Nanobody mutations against an SprT-like protein

The target is an SprT-like domain-containing protein from Porphyromonas, possibly just one domain of it. The site is a surface of strands and adjoining loops, mixing hydrophobic and charged side chains.

Target: MIITTDILAERFEEYNKLYFDDELPTPDFFLLKSYSKLGMFRFIEIPSRRKIKYVKILISCYYDWTEEQLRSVLVHEMIHYYVERNYFHNGQPQHGELFTNKMNELNEKYDLNITVVTDIDKFKVAKGSPILPRIAAFFTTLRY

Starting nanobody: EVQLVESGGGLVQAGGSLRLSCVASGIDIEDHVLAWYRQPPGNERDWVATIGNTIKLYADSVKGRFTVSRDNAKNTLYLQMNSLEPEDTATYYCWDYDAKIWGQGTLVTVSS

The two are predicted to dock like this:
């Protein structure tokens, strides 16, 4: 599947209802031009309100995702969203205990295949993507 | 070297229009969250508008009069200002939330 931001918004709404009790506010969606970064979650903190704003989710458009692969990558970023929204200023590493506990809960309850590590060779490159060396792929969460 | 450069400021009569531009260099802003701020004479910088990909947000004081937009191919952020009022007089700055940089500013003066 060649993703668009509309596809990301549609799948986010579906997965939010299925896995997150429809509690996650809709973020801004971007296509990420990267082979090494599969997905990214970014946000701005509002310390005075202990909240986050300008939340964005980015998914790589350099891969031709299967439905299962897209679900895995998008839900991975939604777990970051869940953690940062519910546990403001939590001090956790990106894939620390809060992330891992939520990931394991979802994987067990819904028979999902959410991971923190992946094999780059399992992904099909999208047509029109740049010819560049692909060494590794990873997930990242960036804040200020 | 990463830079934001504003342009399009000037003197305009009340009720007039201006379009501000902010050209980014040294970075690609396509997946960035960008904003316009303004600093009235003798005052602090106030938020004006923010643009992501699909989200545009405006301060209450400018809603319906100002439109933020972007042209990713030109690596440029815009602010279309219509129905200008003397209270809109300020130095206007662009801000990149992702790169954490300010532009140098462009002065807008609205005369009655």
């Amino acid at each position: 599947m060649i993703i668009t931001t509309d596809i990301l918004a549609e799948r986010f709404e579906e997965y939010n209802k299925l896995y997150f009790d429809d509690e996650l506010p809709t973020p801004d969606f971007f296509l990420l031009k990267s082979y090494s970064k599969l997905g990214m979650f970014r946000f701005i903190e509002i310390p005075s309100r202990r909240k986050i704003k300008y939340v964005k989710i980015l998914i790589s458009c350099y891969y031709d995702w299967t439905e299962e692969q897209l679900r895995s990558v998008l839900v991975h970023e939604m777990i970051h969203y869940y953690v940062e929204r519910n546990y403001f200023h939590n001090g956790q590493p990106q894939h620390g205990e809060l992330f891992t506990n939520k990931m394991n809960e979802l994987n067990e309850k819904y028979d999902l295949n959410i991971t923190v590590v992946t094999d780059i060779d399992k992904f099909k490159v999208a047509k029109g993507s740049p010819i560049l060396p692909r060494i590794a792929a990873f997930f990242t969460t960036l804040r200020y | 070297e990463v830079q934001l450069v504003e342009s399009g400021g000037g003197l305009v009569q009340a009720g007039g229009s201006l379009r501000l531009s902010c050209v980014a260099s040294g970075i690609d802003i396509e997946d960035h969250v960008l904003a316009w701020y303004r600093q009235p004479p003798g005052n602090e910088r106030d938020w004006v508008a923010t643009i992501g990909n699909t989200i545009k947000l405006y301060a209450d004081s400018v809603k319906g009069r100002f439109t933020v937009s972007r042209d990713n191919a030109k690596n440029t952020l815009y602010l279309q200002m219509n129905s200008l009022e003397p209270e809109d007089t300020a130095t206007y700055y662009c801000w990149d939330y992702d790169a954490k940089i300010w532009g140098q500013g462009t002065l807008v003066t609205v005369s009655s």

Every structure and every statement about binding here comes from computation, not measurement. Numbering is sequential along each chain, rather than by an antibody scheme. Each trial mutates the nanobody and is compared with the parent, the best design so far.

1. In CDR2, Gly52 grazes target Asp28 and Phe30, while Leu57 rests on target Tyr54. Is the Gly52Ala/Leu57Ile variant a weaker or stronger partner? Prediction: much weaker, it appears. No reliable pose emerges, so contacts cannot tell us why.

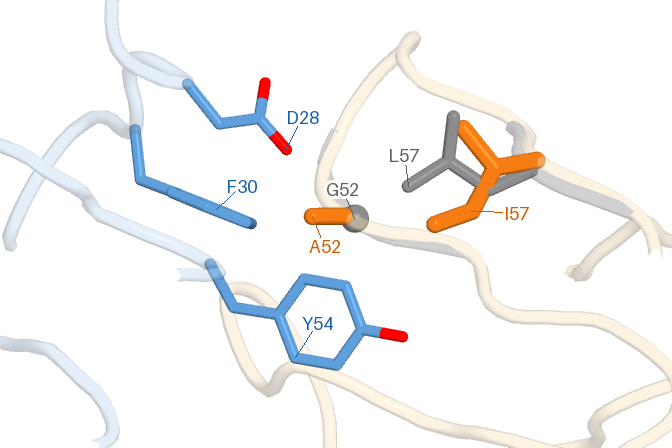
Gly52Ala/Leu57Ile on the parent's pose near target Asp28, Phe30 and Tyr54, with old side chains gray, new ones orange and target residues blue. In every panel, a dashed line is a polar contact in that particular model; the text counts only contacts that most of the models share.

2. Ile55 in CDR2 lies against target Asp28, and Asp98 in CDR3 forms salt bridges with target Arg42 and Lys56. Would Ile55Thr/Asp98Ser be an upgrade? Prediction: no, a large downgrade. The placement is uncertain, perhaps because neutral serine cannot replace those charge pairs.

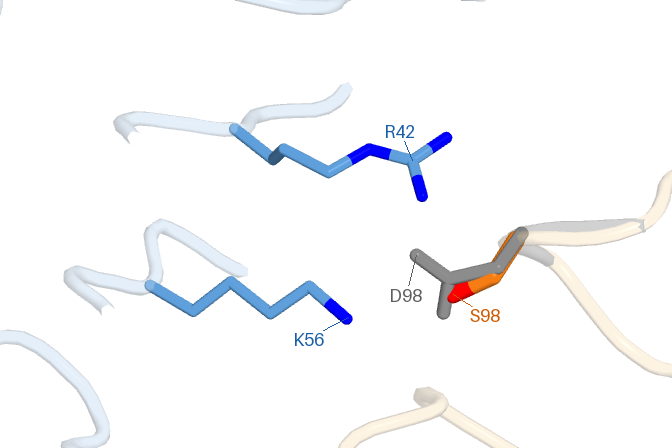
Asp98Ser on the parent's pose, with target Arg42 and Lys56.

3. Asn53 in CDR2 hydrogen-bonds to target Asp28 and Phe29 and touches Phe30; Tyr97 in CDR3 contacts target Ile44, Tyr54 and Tyr144. How is binding affected by Asn53Asp/Tyr97Leu? Prediction: very negatively. The complex is poorly defined, and a new negative charge beside target Asp28 may contribute.

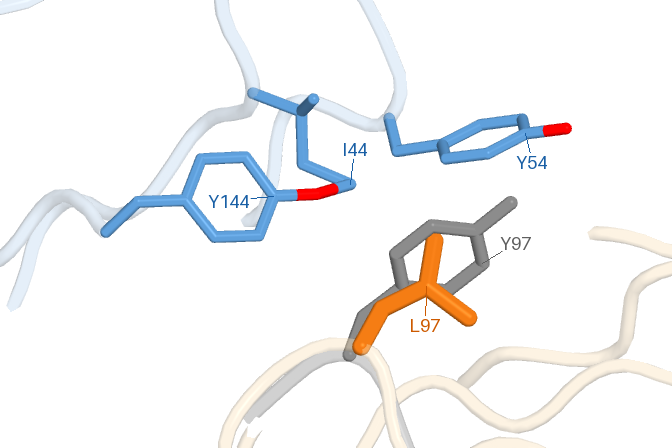
Tyr97Leu on the parent's pose, with target Ile44, Tyr54 and Tyr144.

4. Ile55 and Leu57 meet target Asp28 and Tyr54, respectively. Is binding impaired by Ile55Tyr/Leu57Phe? Prediction: yes, severely. No dependable pose results; two aromatic rings may be hard to accommodate here.

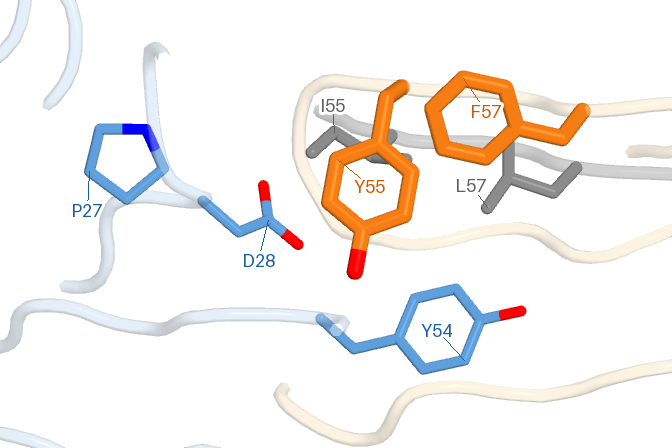
Ile55Tyr/Leu57Phe, with target Pro27, Asp28 and Tyr54.

5. Gly52 skims target Asp28 and Phe30, while Thr54 in CDR2 hydrogen-bonds to that aspartate through backbone and side chain. Does Gly52Ala/Thr54Arg make a weaker or stronger partner? Prediction: far weaker, it seems. Although arginine could in principle pair with aspartate, no convincing complex appears.

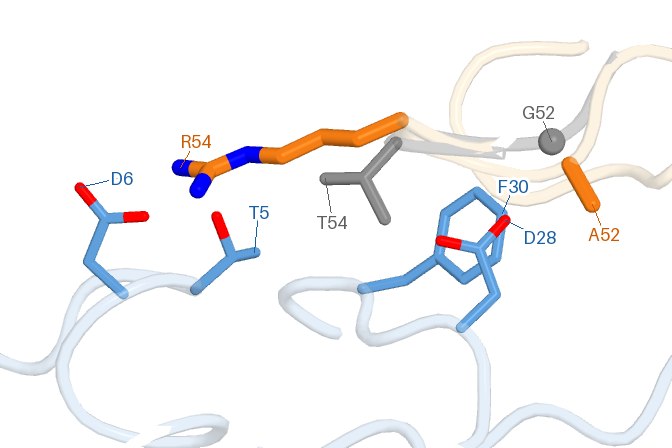
Gly52Ala/Thr54Arg on the parent's pose, with target Thr5, Asp6, Asp28 and Phe30.

6. Tyr97 sits against target Ile44, Tyr54 and Tyr144, and Asp98 pairs with target Arg42 and Lys56. Suppose we swap in Tyr97Lys/Asp98Asn: is that an upgrade? Prediction: no, a steep downgrade. The pose is unresolved, plausibly because CDR3 turns more positive opposite two positive residues.

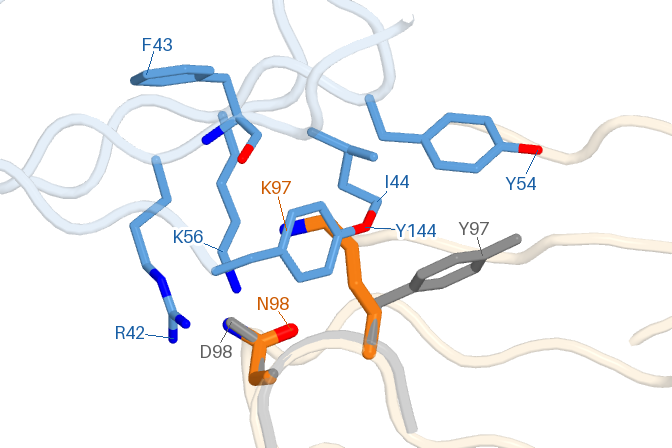
Tyr97Lys/Asp98Asn on the parent's pose, with target Arg42, Ile44, Tyr54 and Lys56.

7. Thr54 bonds to target Asp28, and Asp98 to target Arg42 and Lys56. What does Thr54Tyr/Asp98Glu do to binding? Prediction: it harms it greatly, leaving no trustworthy pose. Glutamate keeps the charge, so its extra length or tyrosine's bulk may be responsible.

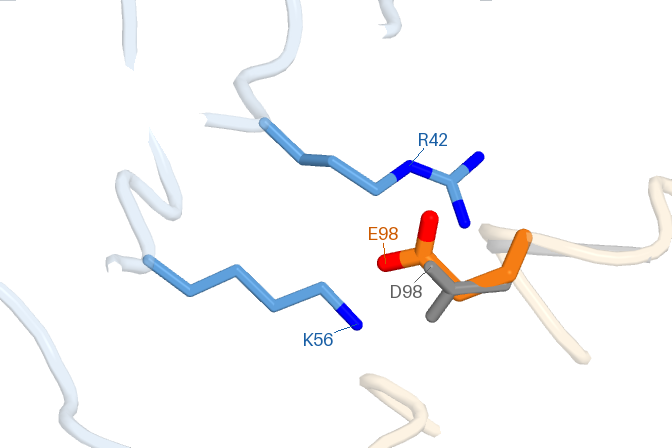
Asp98Glu on the parent's pose, with target Arg42 and Lys56.

8. Thr54 hydrogen-bonds to target Asp28; Lys100 in CDR3 touches target Tyr144 and bonds to its backbone. Does Thr54Ser/Lys100Tyr impair binding? Prediction: yes, badly, with the placement in doubt. Serine retains a hydroxyl, so losing threonine's branch or lysine's contacts may matter.

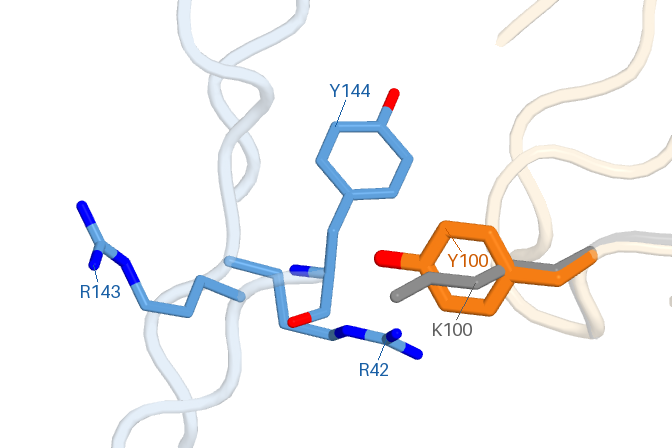
Lys100Tyr on the parent's pose, with target Arg42, Arg143 and Tyr144.

9. Thr50 in CDR2 touches and hydrogen-bonds to target Tyr54, while Gly52 brushes target Asp28 and Phe30. Is Thr50Asn/Gly52Leu a weaker or stronger partner? Prediction: much weaker, apparently. No clear pose emerges; leucine may crowd the space glycine leaves.

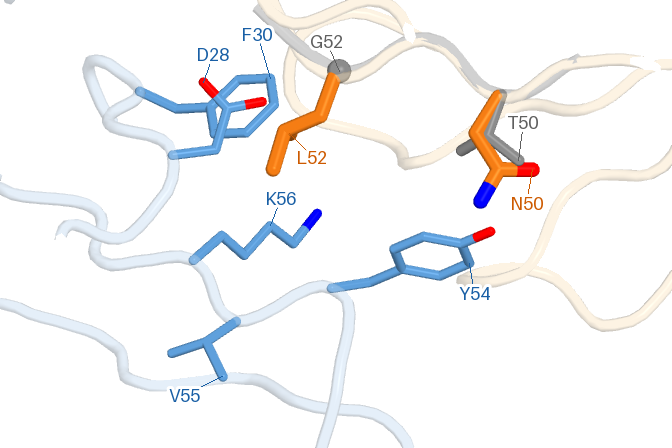
Thr50Asn/Gly52Leu on the parent's pose, with target Asp28, Phe30 and Tyr54.

10. Ile55 rests on target Asp28, and Tyr97 on target Ile44, Tyr54 and Tyr144. Would Ile55Lys/Tyr97Met be an upgrade? Prediction: yes, a large one, and this becomes the parent. Lys55 still lies against target Asp28, adding a backbone hydrogen bond to it and a bond to the backbone of target Thr26. Met97 contacts target Ile44 and Ile46. The binder's Val33 gains target Ile44, and its framework Trp47 gains target Ile46 and Ile52, while Thr50 loses target Tyr54. Lysine probably suits the acidic strand edge, and flexible methionine may let the hydrophobic surfaces meet, but neither mutation is isolated.

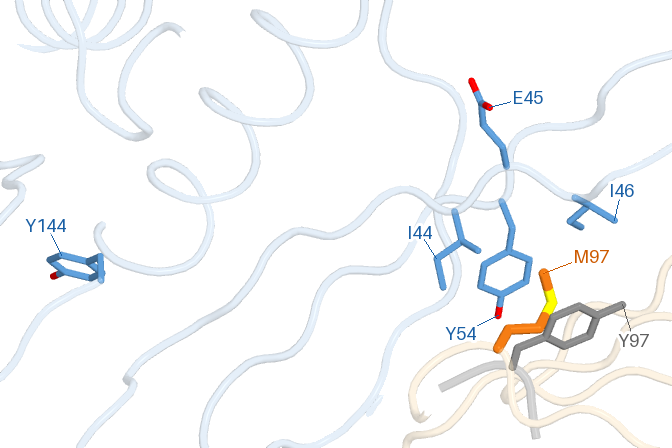
Tyr97Met, with target Ile44, Ile46, Tyr54 and Tyr144.

11. Gly52 now grazes target Asp28, Phe30 and Tyr54, and Leu57 only brushes target Ile46, Ile52 and Tyr54. How is binding affected by Gly52Ser/Leu57Gly? Prediction: it isn't, really, and the parent stays. The pose shifts: Ser52 makes no lasting contact, and Gly57's backbone hydrogen-bonds to target Tyr54. Framework Tyr37 and Asp46 gain hydrogen bonds to target Glu45 and Ser48, respectively. In CDR1, Glu30 loses its salt bridge to target Lys33, and Asp31 leaves target Phe30 and Leu58. Gains and losses seem to cancel.

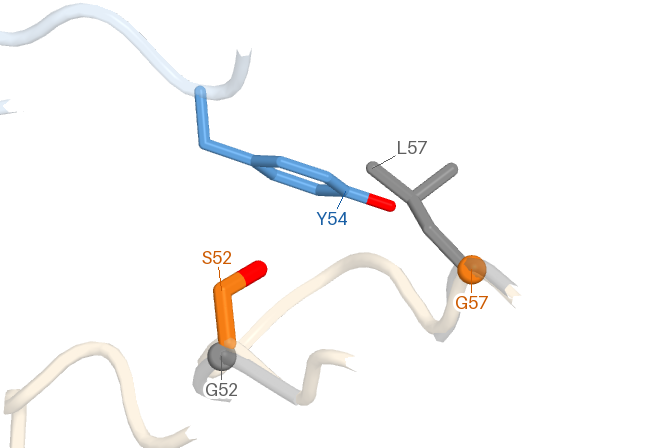
Gly52Ser/Leu57Gly near target Tyr54, with the parent laid onto the new pose.

12. Thr54 hydrogen-bonds to target Asp28, and Lys55 to both Asp28 and Thr26 of the target. Is binding impaired by Thr54Gln/Lys55Leu? Prediction: yes, heavily. The pose becomes unreliable, perhaps partly because leucine's side chain has neither charge nor a hydrogen-bond donor.

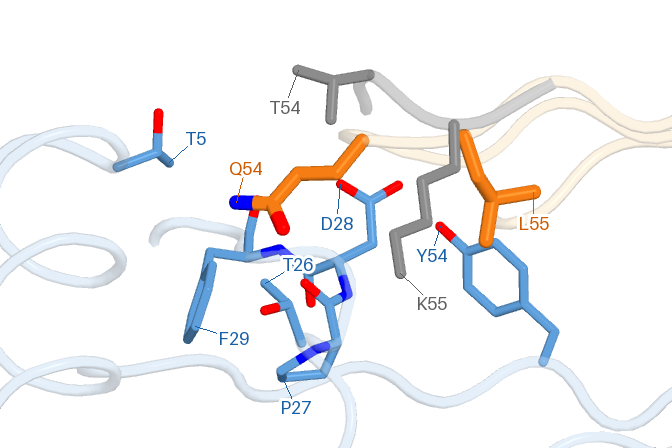
Thr54Gln/Lys55Leu on the parent's pose, with target Thr26, Pro27 and Asp28.

13. Leu57 lightly touches target Ile46, Ile52 and Tyr54; Asp98 pairs with target Arg42 and Lys56. Is Leu57Met/Asp98Glu a weaker or stronger partner? Prediction: far weaker, it appears, with no settled pose. Glutamate again accompanies a loss, suggesting that reach matters as well as charge.

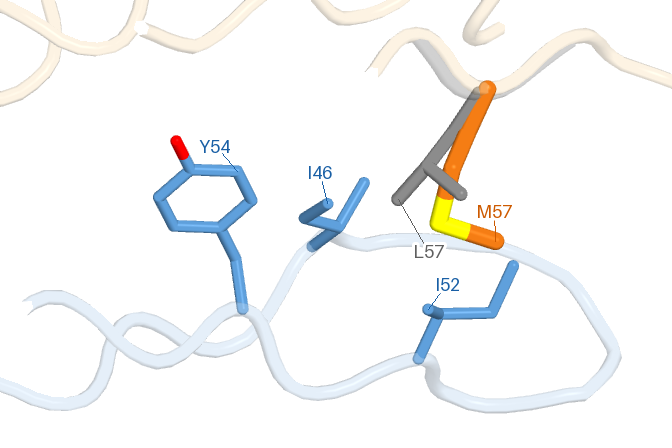
Leu57Met on the parent's pose, with target Ile46, Ile52 and Tyr54.

14. Thr54 bonds to target Asp28 through backbone and side chain, and Met97 contacts target Ile44 and Ile46. Suppose we try Thr54Val/Met97Asn: is that an upgrade? Prediction: yes, an upgrade, and this becomes the parent. Val54 keeps only the backbone bond, Asn97 keeps only target Ile44, and framework Tyr37 gains target Pro47. Valine shares threonine's branched shape, which may matter more than the hydroxyl. The contacts do not clearly explain the gain, and either mutation could supply it.

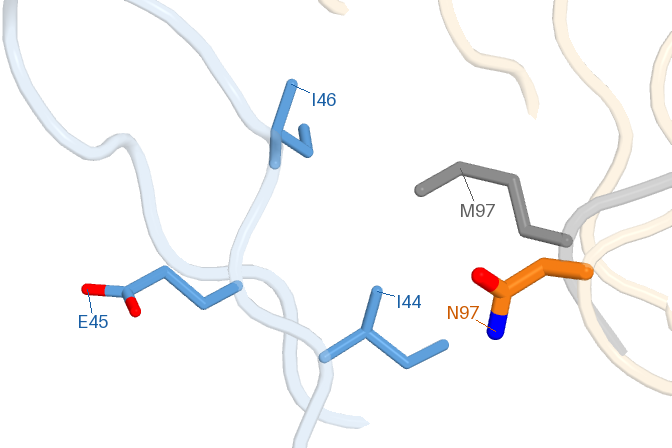
Met97Asn, with target Ile44, Glu45 and Ile46.

15. Val54's backbone bonds to target Asp28, and Asp98 now pairs with target Lys56 alone. How does Val54Tyr/Asp98Phe affect binding? Prediction: very negatively. No credible pose remains, plausibly because both positions grow bulky and the salt bridge becomes impossible.

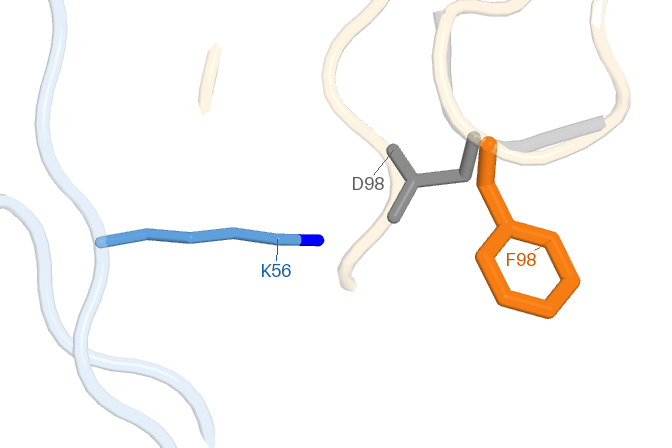
Asp98Phe on the parent's pose, with target Lys56.

The best design comes from trial 14 and carries Thr54Val/Ile55Lys/Tyr97Asn. It is predicted to bind far better than the start, with a confidently modelled interface.

Final nanobody: EVQLVESGGGLVQAGGSLRLSCVASGIDIEDHVLAWYRQPPGNERDWVATIGNVKKLYADSVKGRFTVSRDNAKNTLYLQMNSLEPEDTATYYCWDNDAKIWGQGTLVTVSS

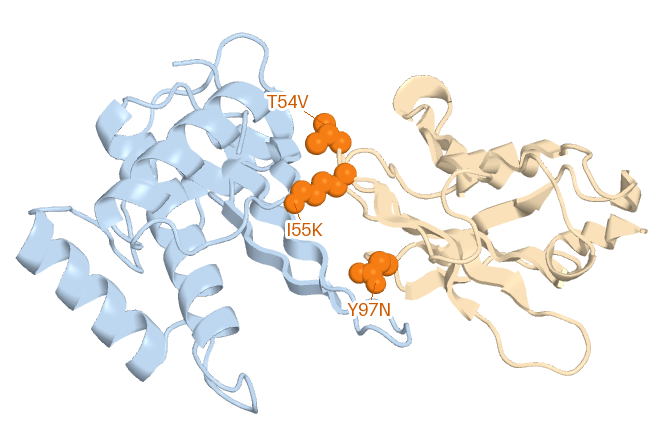
The final complex, with the target pale blue, the binder pale orange and side chains that differ from the start as orange spheres.

What does this target want? The predictions favor a CDR2 that hydrogen-bonds along target Thr26, Asp28 and Phe29, using Asn53, a small branched residue at 54 and lysine at 55. They favor acidic partners for the target's positive residues: the binder's Asp98 for Lys56, Glu30 for Lys33 and Asp60 for Arg50, although binder Lys63 also lies near that arginine.

The binder's Asp31 contacts target Phe30, Lys56 and Leu58, while its Val33, Tyr37, Trp47 and Leu57 cover the hydrophobic surface of target Ile44, Ile46, Pro47, Ile52 and Tyr54. Binder position 97 accepts methionine or asparagine against target Ile44.

The predictions disfavor replacing binder Asp98, even with glutamate, and putting long or aromatic side chains at binder position 54 or leucine at 52. Since mutations always come in pairs, each single-position preference remains an inference.